Tuning a minibinder for a HicB family antitoxin

The starting design is a 64-residue minibinder against a HicB family antitoxin from Gammaproteobacteria. All structures and binding effects here are computed, not measured.

Starting design: SPFDDEEDVIDNYEDAIVSYELYLEQNGLPVDPDADNIDAFLEFVKQFFTPEEYEVIKEYIESQ

Target: MNESKFKTYMAAAEAVGGDYATGYHRGLRRHYHGEQFGTEAEHQQWLGLDGHRQDMGDGYRDGFEGRPPRGFHGNLGNLHAQGELPADTQMQIRLNSQLKAKFVKQAQREGMKLSAWVLKNLDAACD

Predicted complex (target, then binder):
């Protein structure tokens, strides 16, 4: 698996979300990087997930085998939404609730999640 | 190297957090969202993750 395919599959799994994405991301990282990630005991922990964790186990197994995530289509490889600057930290901002509601309404008008809308506009302000 | 940038370090840390919660559930132990369990978490990581992962995770926690 090359780096481009790895990043594409990681992002596609994020679109599925939830427990599936959590398992898929760990499994695919282990597929891509190999023995540098986790021990055999940790691997068996993820492989054995079932019941109320079934989606997480399914995700891990798909990712570890290097399979495309559920619902993957070749044209879902739009890397602009996911890929050039991955979220690796967080920032908490206290703000007025009326201002937050204004941001939420604008994000919805543009067809975006609030977090994506905020990041887009803050990034643009640094041009 | 799978730990060359900060994104990879954070991803590995988050995987370890999830793995610890799974371990607690599988052993019938209470899942405590309180961050004051850092010593127990690091002991788990030492057992279930590679020595390199342990050192990377420990350094990340200490830098926060």
């Amino acid at each position: 698996m090359n780096e481009s395919k790895f990043k594409t599959y990681m992002a596609a799994a994020e679109a599925v979300g939830g427990d599936y994405a959590t398992g898929y991301h760990r499994g695919l990282r282990r597929h891509y990087h190999g023995e540098q990630f986790g021990t055999e005991a940790e691997h068996q922990q993820w492989l054995g997930l079932d019941g109320h964790r079934q989606d997480m186990g399914d995700g891990y197994r798909d990712g570890f085998e290097g399979r495309p995530p559920r619902g993957f289509h070749g044209n879902l490889g739009n890397l602009h939404a996911q890929g050039e600057l991955p979220a690796d930290t967080q920032m908490q901002i206290r703000l007025n609730s009326q201002l937050k509601a204004k941001f939420v309404k604008q994000a919805q008008r543009e067809g975006m999640k609030l977090s994506a809308w905020v990041l887009k506009n803050l990034d643009a302000a640094c041009d | 190297s799978p730990f060359d940038d900060e994104e990879d370090v954070i991803d590995n840390y988050e995987d370890a957090i999830v793995s610890y919660e799974l371990y607690l559930e599988q052993n019938g132990l209470p899942v405590d969202p309180d961050a004051d369990n850092i010593d127990a978490f690091l002991e788990f990581v030492k057992q279930f993750f590679t020595p390199e992962e342990y050192e990377v995770i420990k350094e990340y926690i200490e830098s926060q």

On the binder's first helix, Asp11 and Asp15 pair with target Arg29, and Asp15 also with target Arg26. Further along, binder Val18 and Leu22 cover a patch that includes target Trp46, Leu49 and Met56. Binder Pro2, Phe3, Phe48, Phe49, Thr50 and Glu53 gather around the target's stretch from His33 to Glu42. Each candidate is made from, and compared with, the working design, meaning the best so far.

1. Problem: Do F3S and T50L together improve, impair or maintain binding? Solution: They are predicted to impair it severely, and both are dropped. In the binder's loops, Phe3 rests on target Phe37 and Thr50 on target Gly38. Serine may lose the ring contact and leucine may crowd the target loop, but the candidate cannot be placed reliably, so neither idea can be checked.

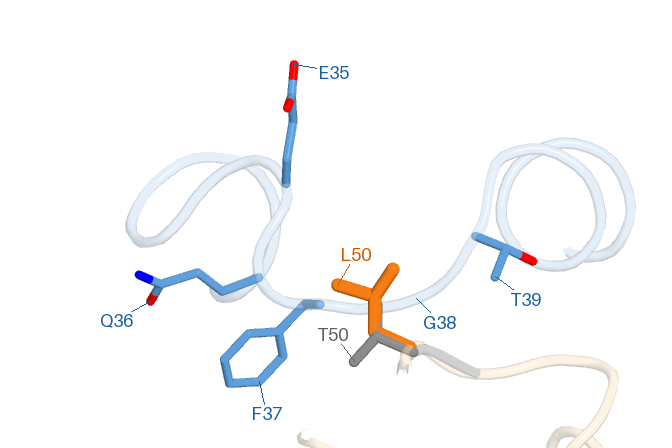
T50L laid onto the earlier pose, with the old side chain gray, the new one orange and target Glu35 to Thr39 blue. In every panel, a dashed line is a polar contact in that particular model; some don't hold up in repeat predictions, and the text doesn't count them.

2. Problem: Does the P2Q, V18Q candidate bind better or worse than the working design? Solution: Neither; predicted binding is about the same, and it is not kept. Binder Gln2 still touches target His33 and Phe37 and hydrogen-bonds to the Gln36 backbone. Gln18, like valine, lies against target Thr22, Trp46 and Met56. Elsewhere, a new bond to target His52 may offset losing binder Phe3's packing and Asp11's salt bridge.

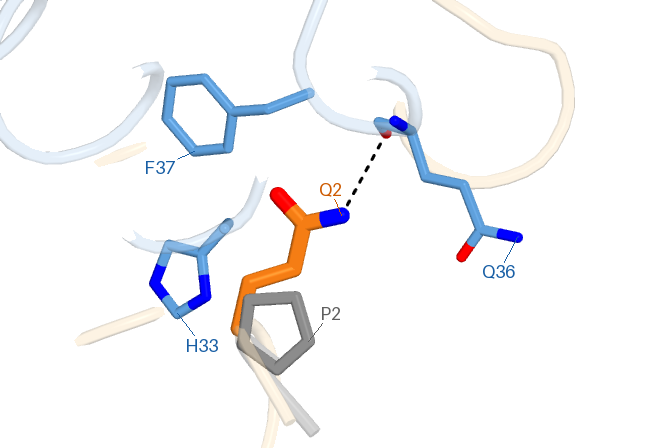
P2Q by target His33, Gln36 and Phe37, with the old binder laid onto the new pose.

3. Problem: Should we expect F48L and F49W to leave binding intact, or change it? Solution: Expect a change for the worse, so neither stays. Binder Leu48 keeps a hydrogen bond to target Thr39 but loses the backbone-to-backbone one, along with phenylalanine's contact with target Ala41 and Glu42. Trp49 touches target Arg26 and Glu42 as before. The binder shifts, perhaps because a smaller side chain beside a larger one fits this surface poorly.

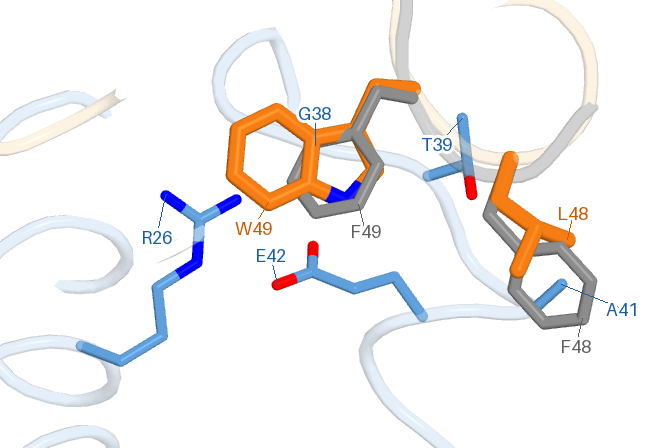
F48L and F49W with target Arg26, Thr39, Ala41 and Glu42.

4. Problem: Would N12L and L22I disrupt binding? Solution: No, predicted binding looks undisturbed, and the working design stands. Binder Leu12 cannot make asparagine's hydrogen bond to target Arg26. Ile22 stays against target Gln45, Leu49 and Arg53 but no longer reaches Met56. Binder Glu25 gains a hydrogen bond to target His52, which may balance these losses.

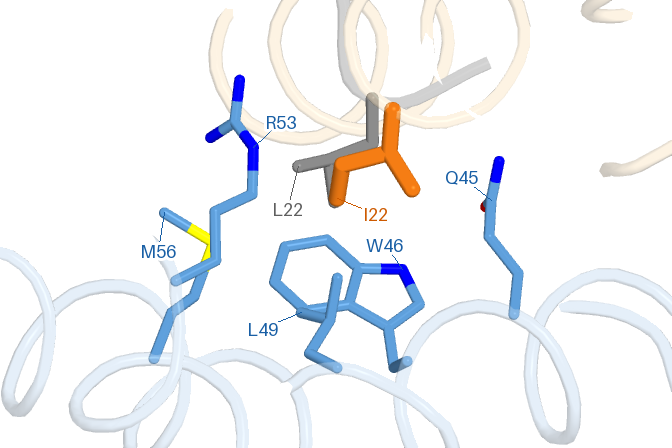
L22I among target Gln45, Trp46, Leu49, Arg53 and Met56.

5. Problem: Does L22I with F48M improve, impair or maintain binding? Solution: Predicted binding improves, and both replacements enter the working design. Binder Ile22 again leaves target Met56, and the bond to target His52 reappears. Met48 loses the backbone-to-backbone bond with target Thr39 but, unlike leucine, keeps touching Ala41 and Glu42. Methionine's flexible reach may suit that surface, though neither replacement is tested alone.

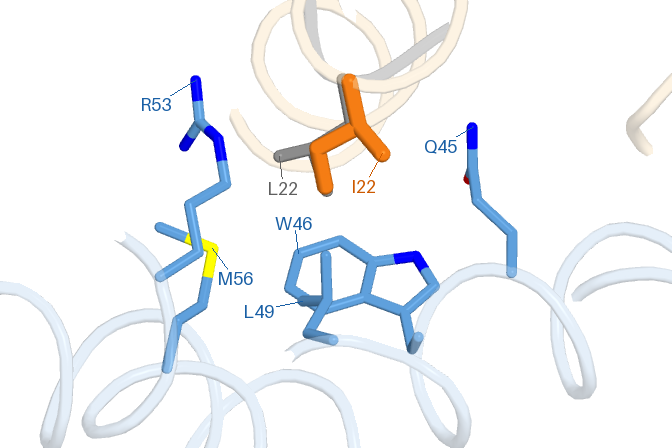
L22I beside target Gln45, Trp46, Leu49, Arg53 and Met56.

6. Problem: Is binding better or worse with F49Q and E53K? Solution: Far worse; predicted binding drops, and both are discarded. Binder Glu53 forms a salt bridge with target Arg26, touches Phe37 and bonds to the Gly38 backbone. Lysine loses all this and brings a positive charge near the arginine, a plausible source of repulsion. Binder Gln49 trades packing against target Glu42 for a hydrogen bond, and the pose moves, with binder Pro2 and Phe3 leaving target Phe37.

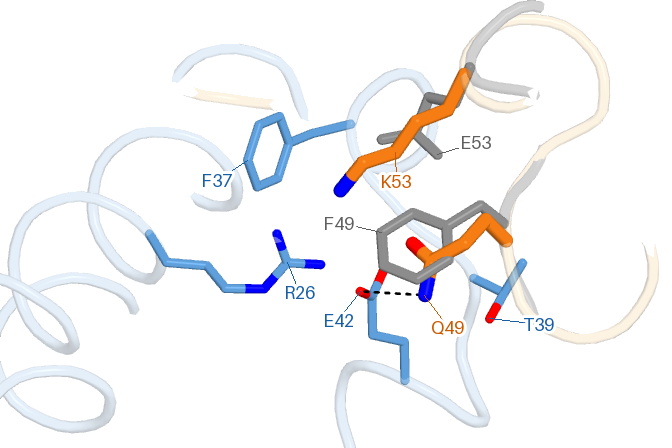
E53K and F49Q near target Arg26, Phe37, Thr39 and Glu42, with the old binder laid onto the new pose.

7. Problem: Should P2Y and S19L leave binding intact, or change it? Solution: The predicted change is for the worse, so neither is kept. Binder Tyr2 retains proline's contacts and adds a hydrogen bond to target Gln36. Leu19 gives up serine's bonds to target Gln45 and lies against Glu42 and Trp46. Binder Ile22, Met48 and Glu53 each lose some packing, suggesting that the added bulk unsettles the fit.

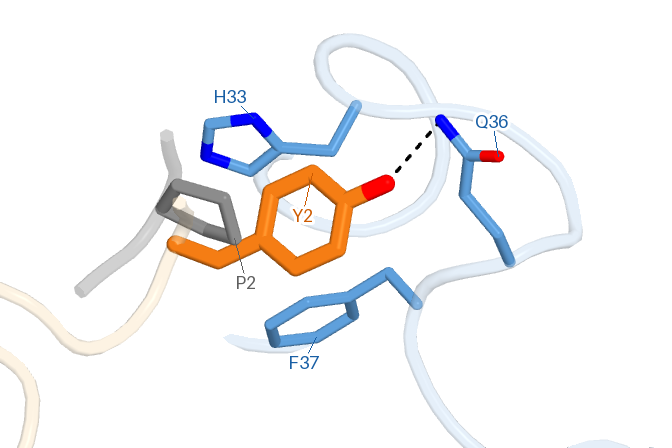
P2Y with target His33, Gln36 and Phe37.

8. Problem: Would P2W and E53K disrupt binding? Solution: Yes, predicted binding is badly disrupted, and both are rejected. Binder Pro2 normally lies on target His33, Gln36 and Phe37, while Glu53 pairs with target Arg26. No reliable pose emerges to show new contacts. Both candidates carrying Lys53 fare very poorly, which points to the charge reversal without isolating it.

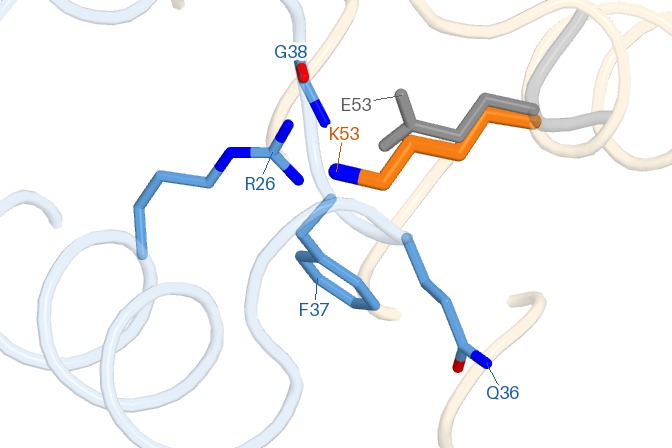
E53K laid onto the earlier pose, near target Arg26, Gln36, Phe37 and Gly38.

9. Problem: Do F44Y and F49M improve, impair or maintain binding? Solution: They are expected to improve it, and both are carried forward. Binder Phe44 only grazes target Gln45, whereas tyrosine, with its added hydroxyl, hydrogen-bonds to it. Met49 merely brushes target Glu42, where phenylalanine packed. Binder Ser19 now bonds to that glutamate and settles against it and target Trp46, so the pair may let the first helix seat more closely.

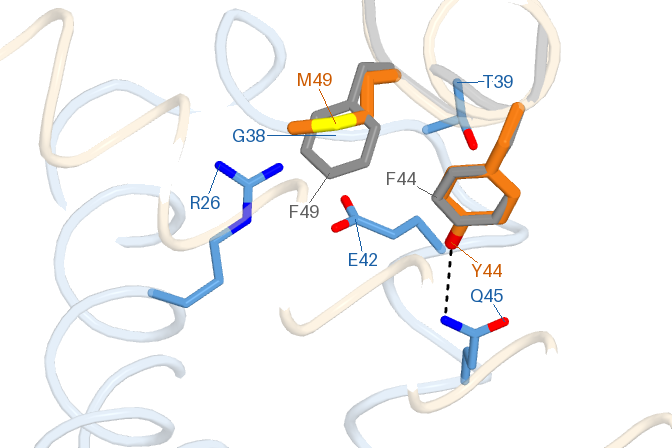
F49M and F44Y near target Arg26, Glu42 and Gln45, with the old binder laid onto the new pose.

10. Problem: Does the D4E, D11S candidate bind better or worse? Solution: Neither; computed binding is about the same, and the working design stays. Binder position 4 has no lasting target contact with either acid. Ser11 loses aspartate's salt bridges to target Arg29 and Lys113. They appear dispensable, possibly because binder Asp15 also lies by Arg29.

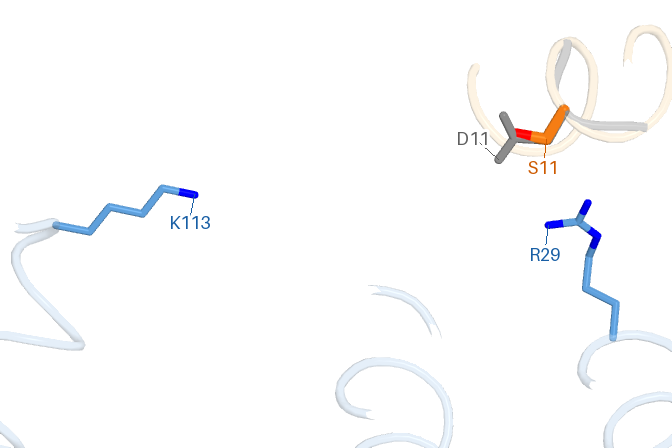
D11S with target Arg29 and Lys113.

11. Problem: Should we expect N12L and Q26K to leave binding intact, or change it? Solution: Expect a change for the better, and both join the working design. The local contacts do not explain it: binder Leu12 loses the hydrogen bond to target Arg26, Asp15 loses its salt bridge there, and Lys26 gives up glutamine's faint touch on target Gln45 and Leu49. The benefit may be indirect, since binder Tyr13 now meets target Val104, and binder Glu14 lies against target Leu114 and bonds to its backbone.

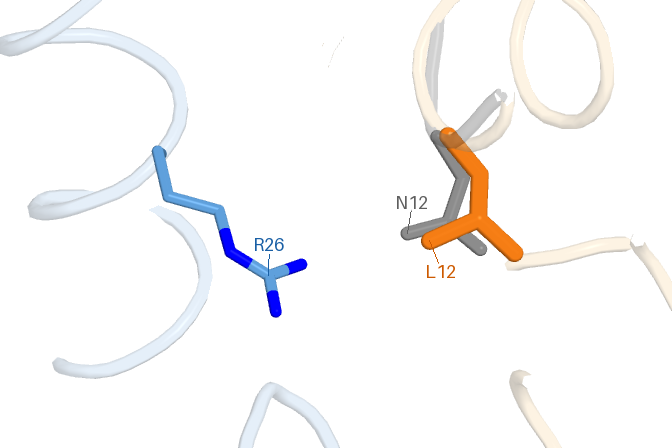
N12L beside target Arg26, with the old binder laid onto the new pose.

12. Problem: Would D11Y and V18L disrupt binding? Solution: Yes, modelled binding falls sharply, and neither is kept. Binder Tyr11 touches target Arg29 without a salt bridge. Leu18 keeps target Trp46 and Met56 but loses Thr22, and binder Glu14, Ile17 and Glu21 lose contacts too. Since earlier candidates tolerate Ser11 and Gln18, bulk or shape seems a likelier cause than lost charge.

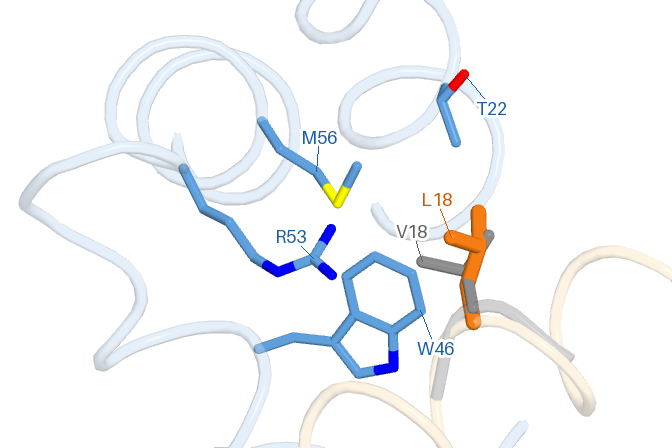
V18L among target Thr22, Trp46, Arg53 and Met56.

13. Problem: Do E6L and Y60W improve, impair or maintain binding? Solution: They are predicted to maintain it, and are not adopted. Binder Glu6 forms a salt bridge with target Lys100, which binder Tyr60 just skims. Neither new side chain holds a steady contact, so this salt bridge seems to add little.

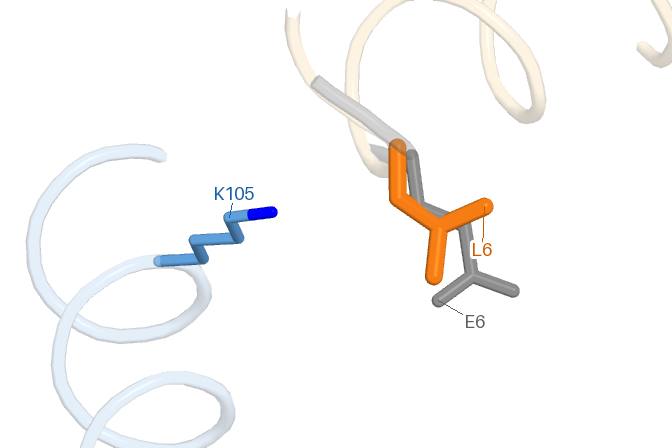
E6L with target Lys105, the old binder laid onto the new pose.

14. Problem: Is binding better or worse with E14L and I22V? Solution: Neither; the prediction is about the same, and the working design is unchanged. Binder Leu14 exchanges glutamate's hold on target Leu114 for contact with Gln108. The smaller Val22 keeps target Gln45, Leu49 and Arg53 but loses Trp46. Binder Ile10 gains target Val104 as Val18 leaves target Thr22, and these trades may cancel.

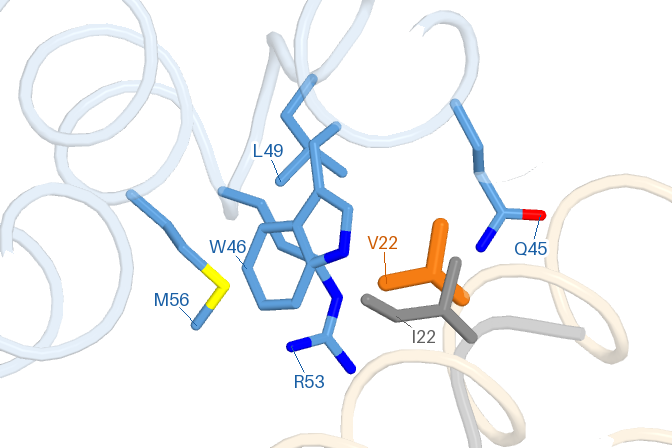
I22V among target Gln45, Trp46, Leu49, Arg53 and Met56.

15. Problem: Should E14W and I22Y leave binding intact, or change it? Solution: Predicted binding changes for the worse, so both are dropped. Binder Trp14 moves from target Leu114 to Gln108 and Lys113, while Tyr22 has the same partners as valine, again missing target Trp46. The large rings may displace the helix, as binder Tyr13 and Ile17 lose their packing and Asp15 its salt bridge to target Arg29.

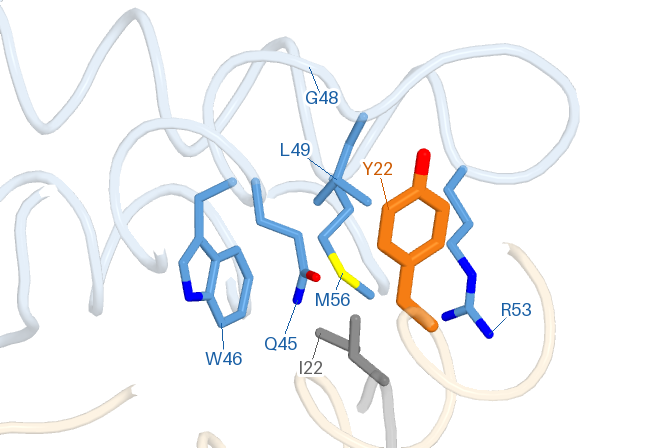
I22Y with target Gln45, Trp46, Leu49, Arg53 and Met56.

16. Problem: Would D15Y and E52S disrupt binding? Solution: Yes, a large loss is predicted, and neither stays. Binder Tyr15 lies against target His25 and Arg26 but cannot replace aspartate's salt bridges to Arg29 and Lys113. Binder Glu6, Tyr13 and Ile17 also lose contacts. Ser52 gives up only a glancing touch on target Gln36, so swapping an acid for a ring amid positive charges is the likelier cause.

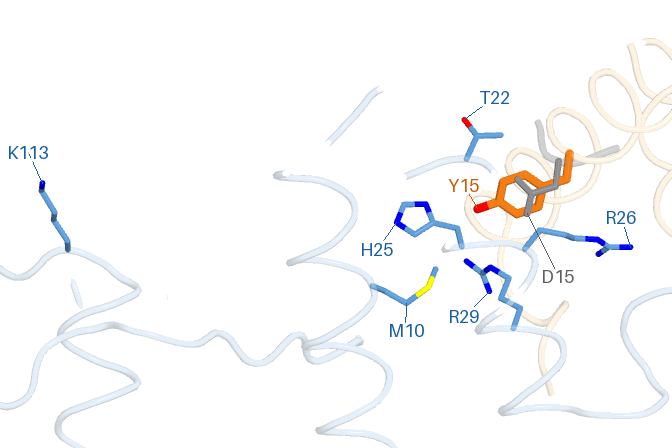
D15Y with target His25, Arg26, Arg29 and Lys113.

17. Problem: Do E14R and Y23W improve, impair or maintain binding? Solution: They are expected to maintain it, and are not carried forward. Binder Arg14 loses glutamate's contacts with target Leu114, while Trp23, like tyrosine, hardly reaches target Gln45. Contacts with target Lys100, Val104 and Gln108 also go. The contacts do not explain why this costs so little, and the result cautions against crediting that region alone for candidate 11.

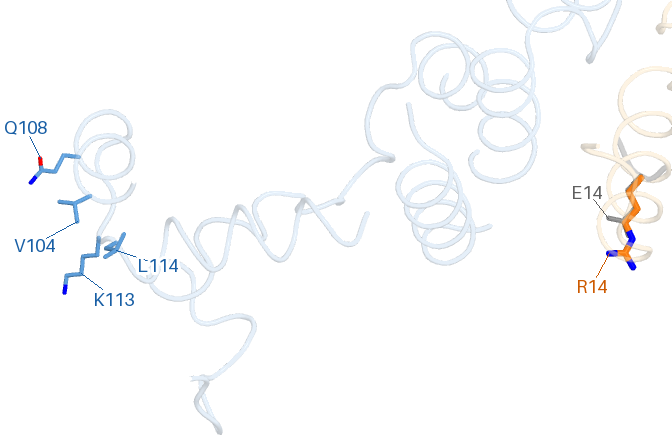
E14R with target Val104, Gln108, Lys113 and Leu114.

The best design overall is candidate 11, carrying N12L, L22I, Q26K, F44Y, F48M and F49M. It is predicted to bind far better than the starting design, with a confidently modelled interface.

Final design: SPFDDEEDVIDLYEDAIVSYEIYLEKNGLPVDPDADNIDAFLEYVKQMMTPEEYEVIKEYIESQ

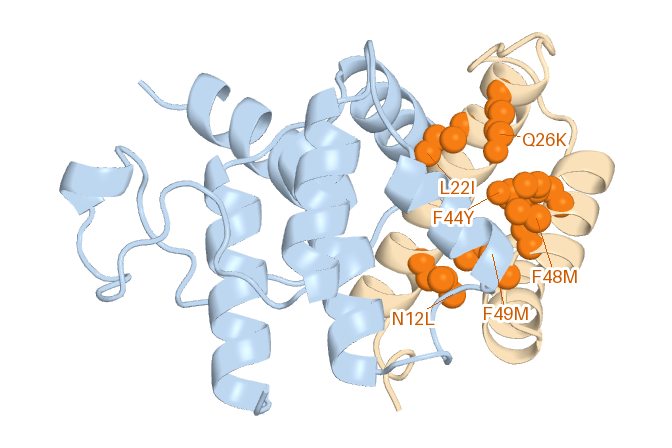
The final complex, with the target pale blue, the binder pale orange and side chains that differ from the start as orange spheres.

What does this target want from a binder? The predictions favor acids facing its positive charges, above all binder Asp15 by target Arg29 and Lys113, and binder Glu53 by target Arg26. Binder Glu21 and Glu25 also pair with target Arg53, though neither is varied. On the target's Trp46, Leu49 and Met56 patch, the predictions favor compact side chains such as binder Val18 and Ile22. They also favor hydrogen-bonding partners for target Glu42 and Gln45, supplied by a small Ser19 and by Tyr44. Around the target's Gln36 to Thr39 loop, they favor keeping binder Phe3 and Thr50, with flexible methionines at 48 and 49.

Binder positions 4, 6, 14, 23 and 60 appear more forgiving. The predictions argue against a positive charge at 53, large rings at 11, 15 or 22, leucine at 18, 19, 48 or 50, and tryptophan at 49. Because every replacement comes paired with another, each of these preferences remains an inference.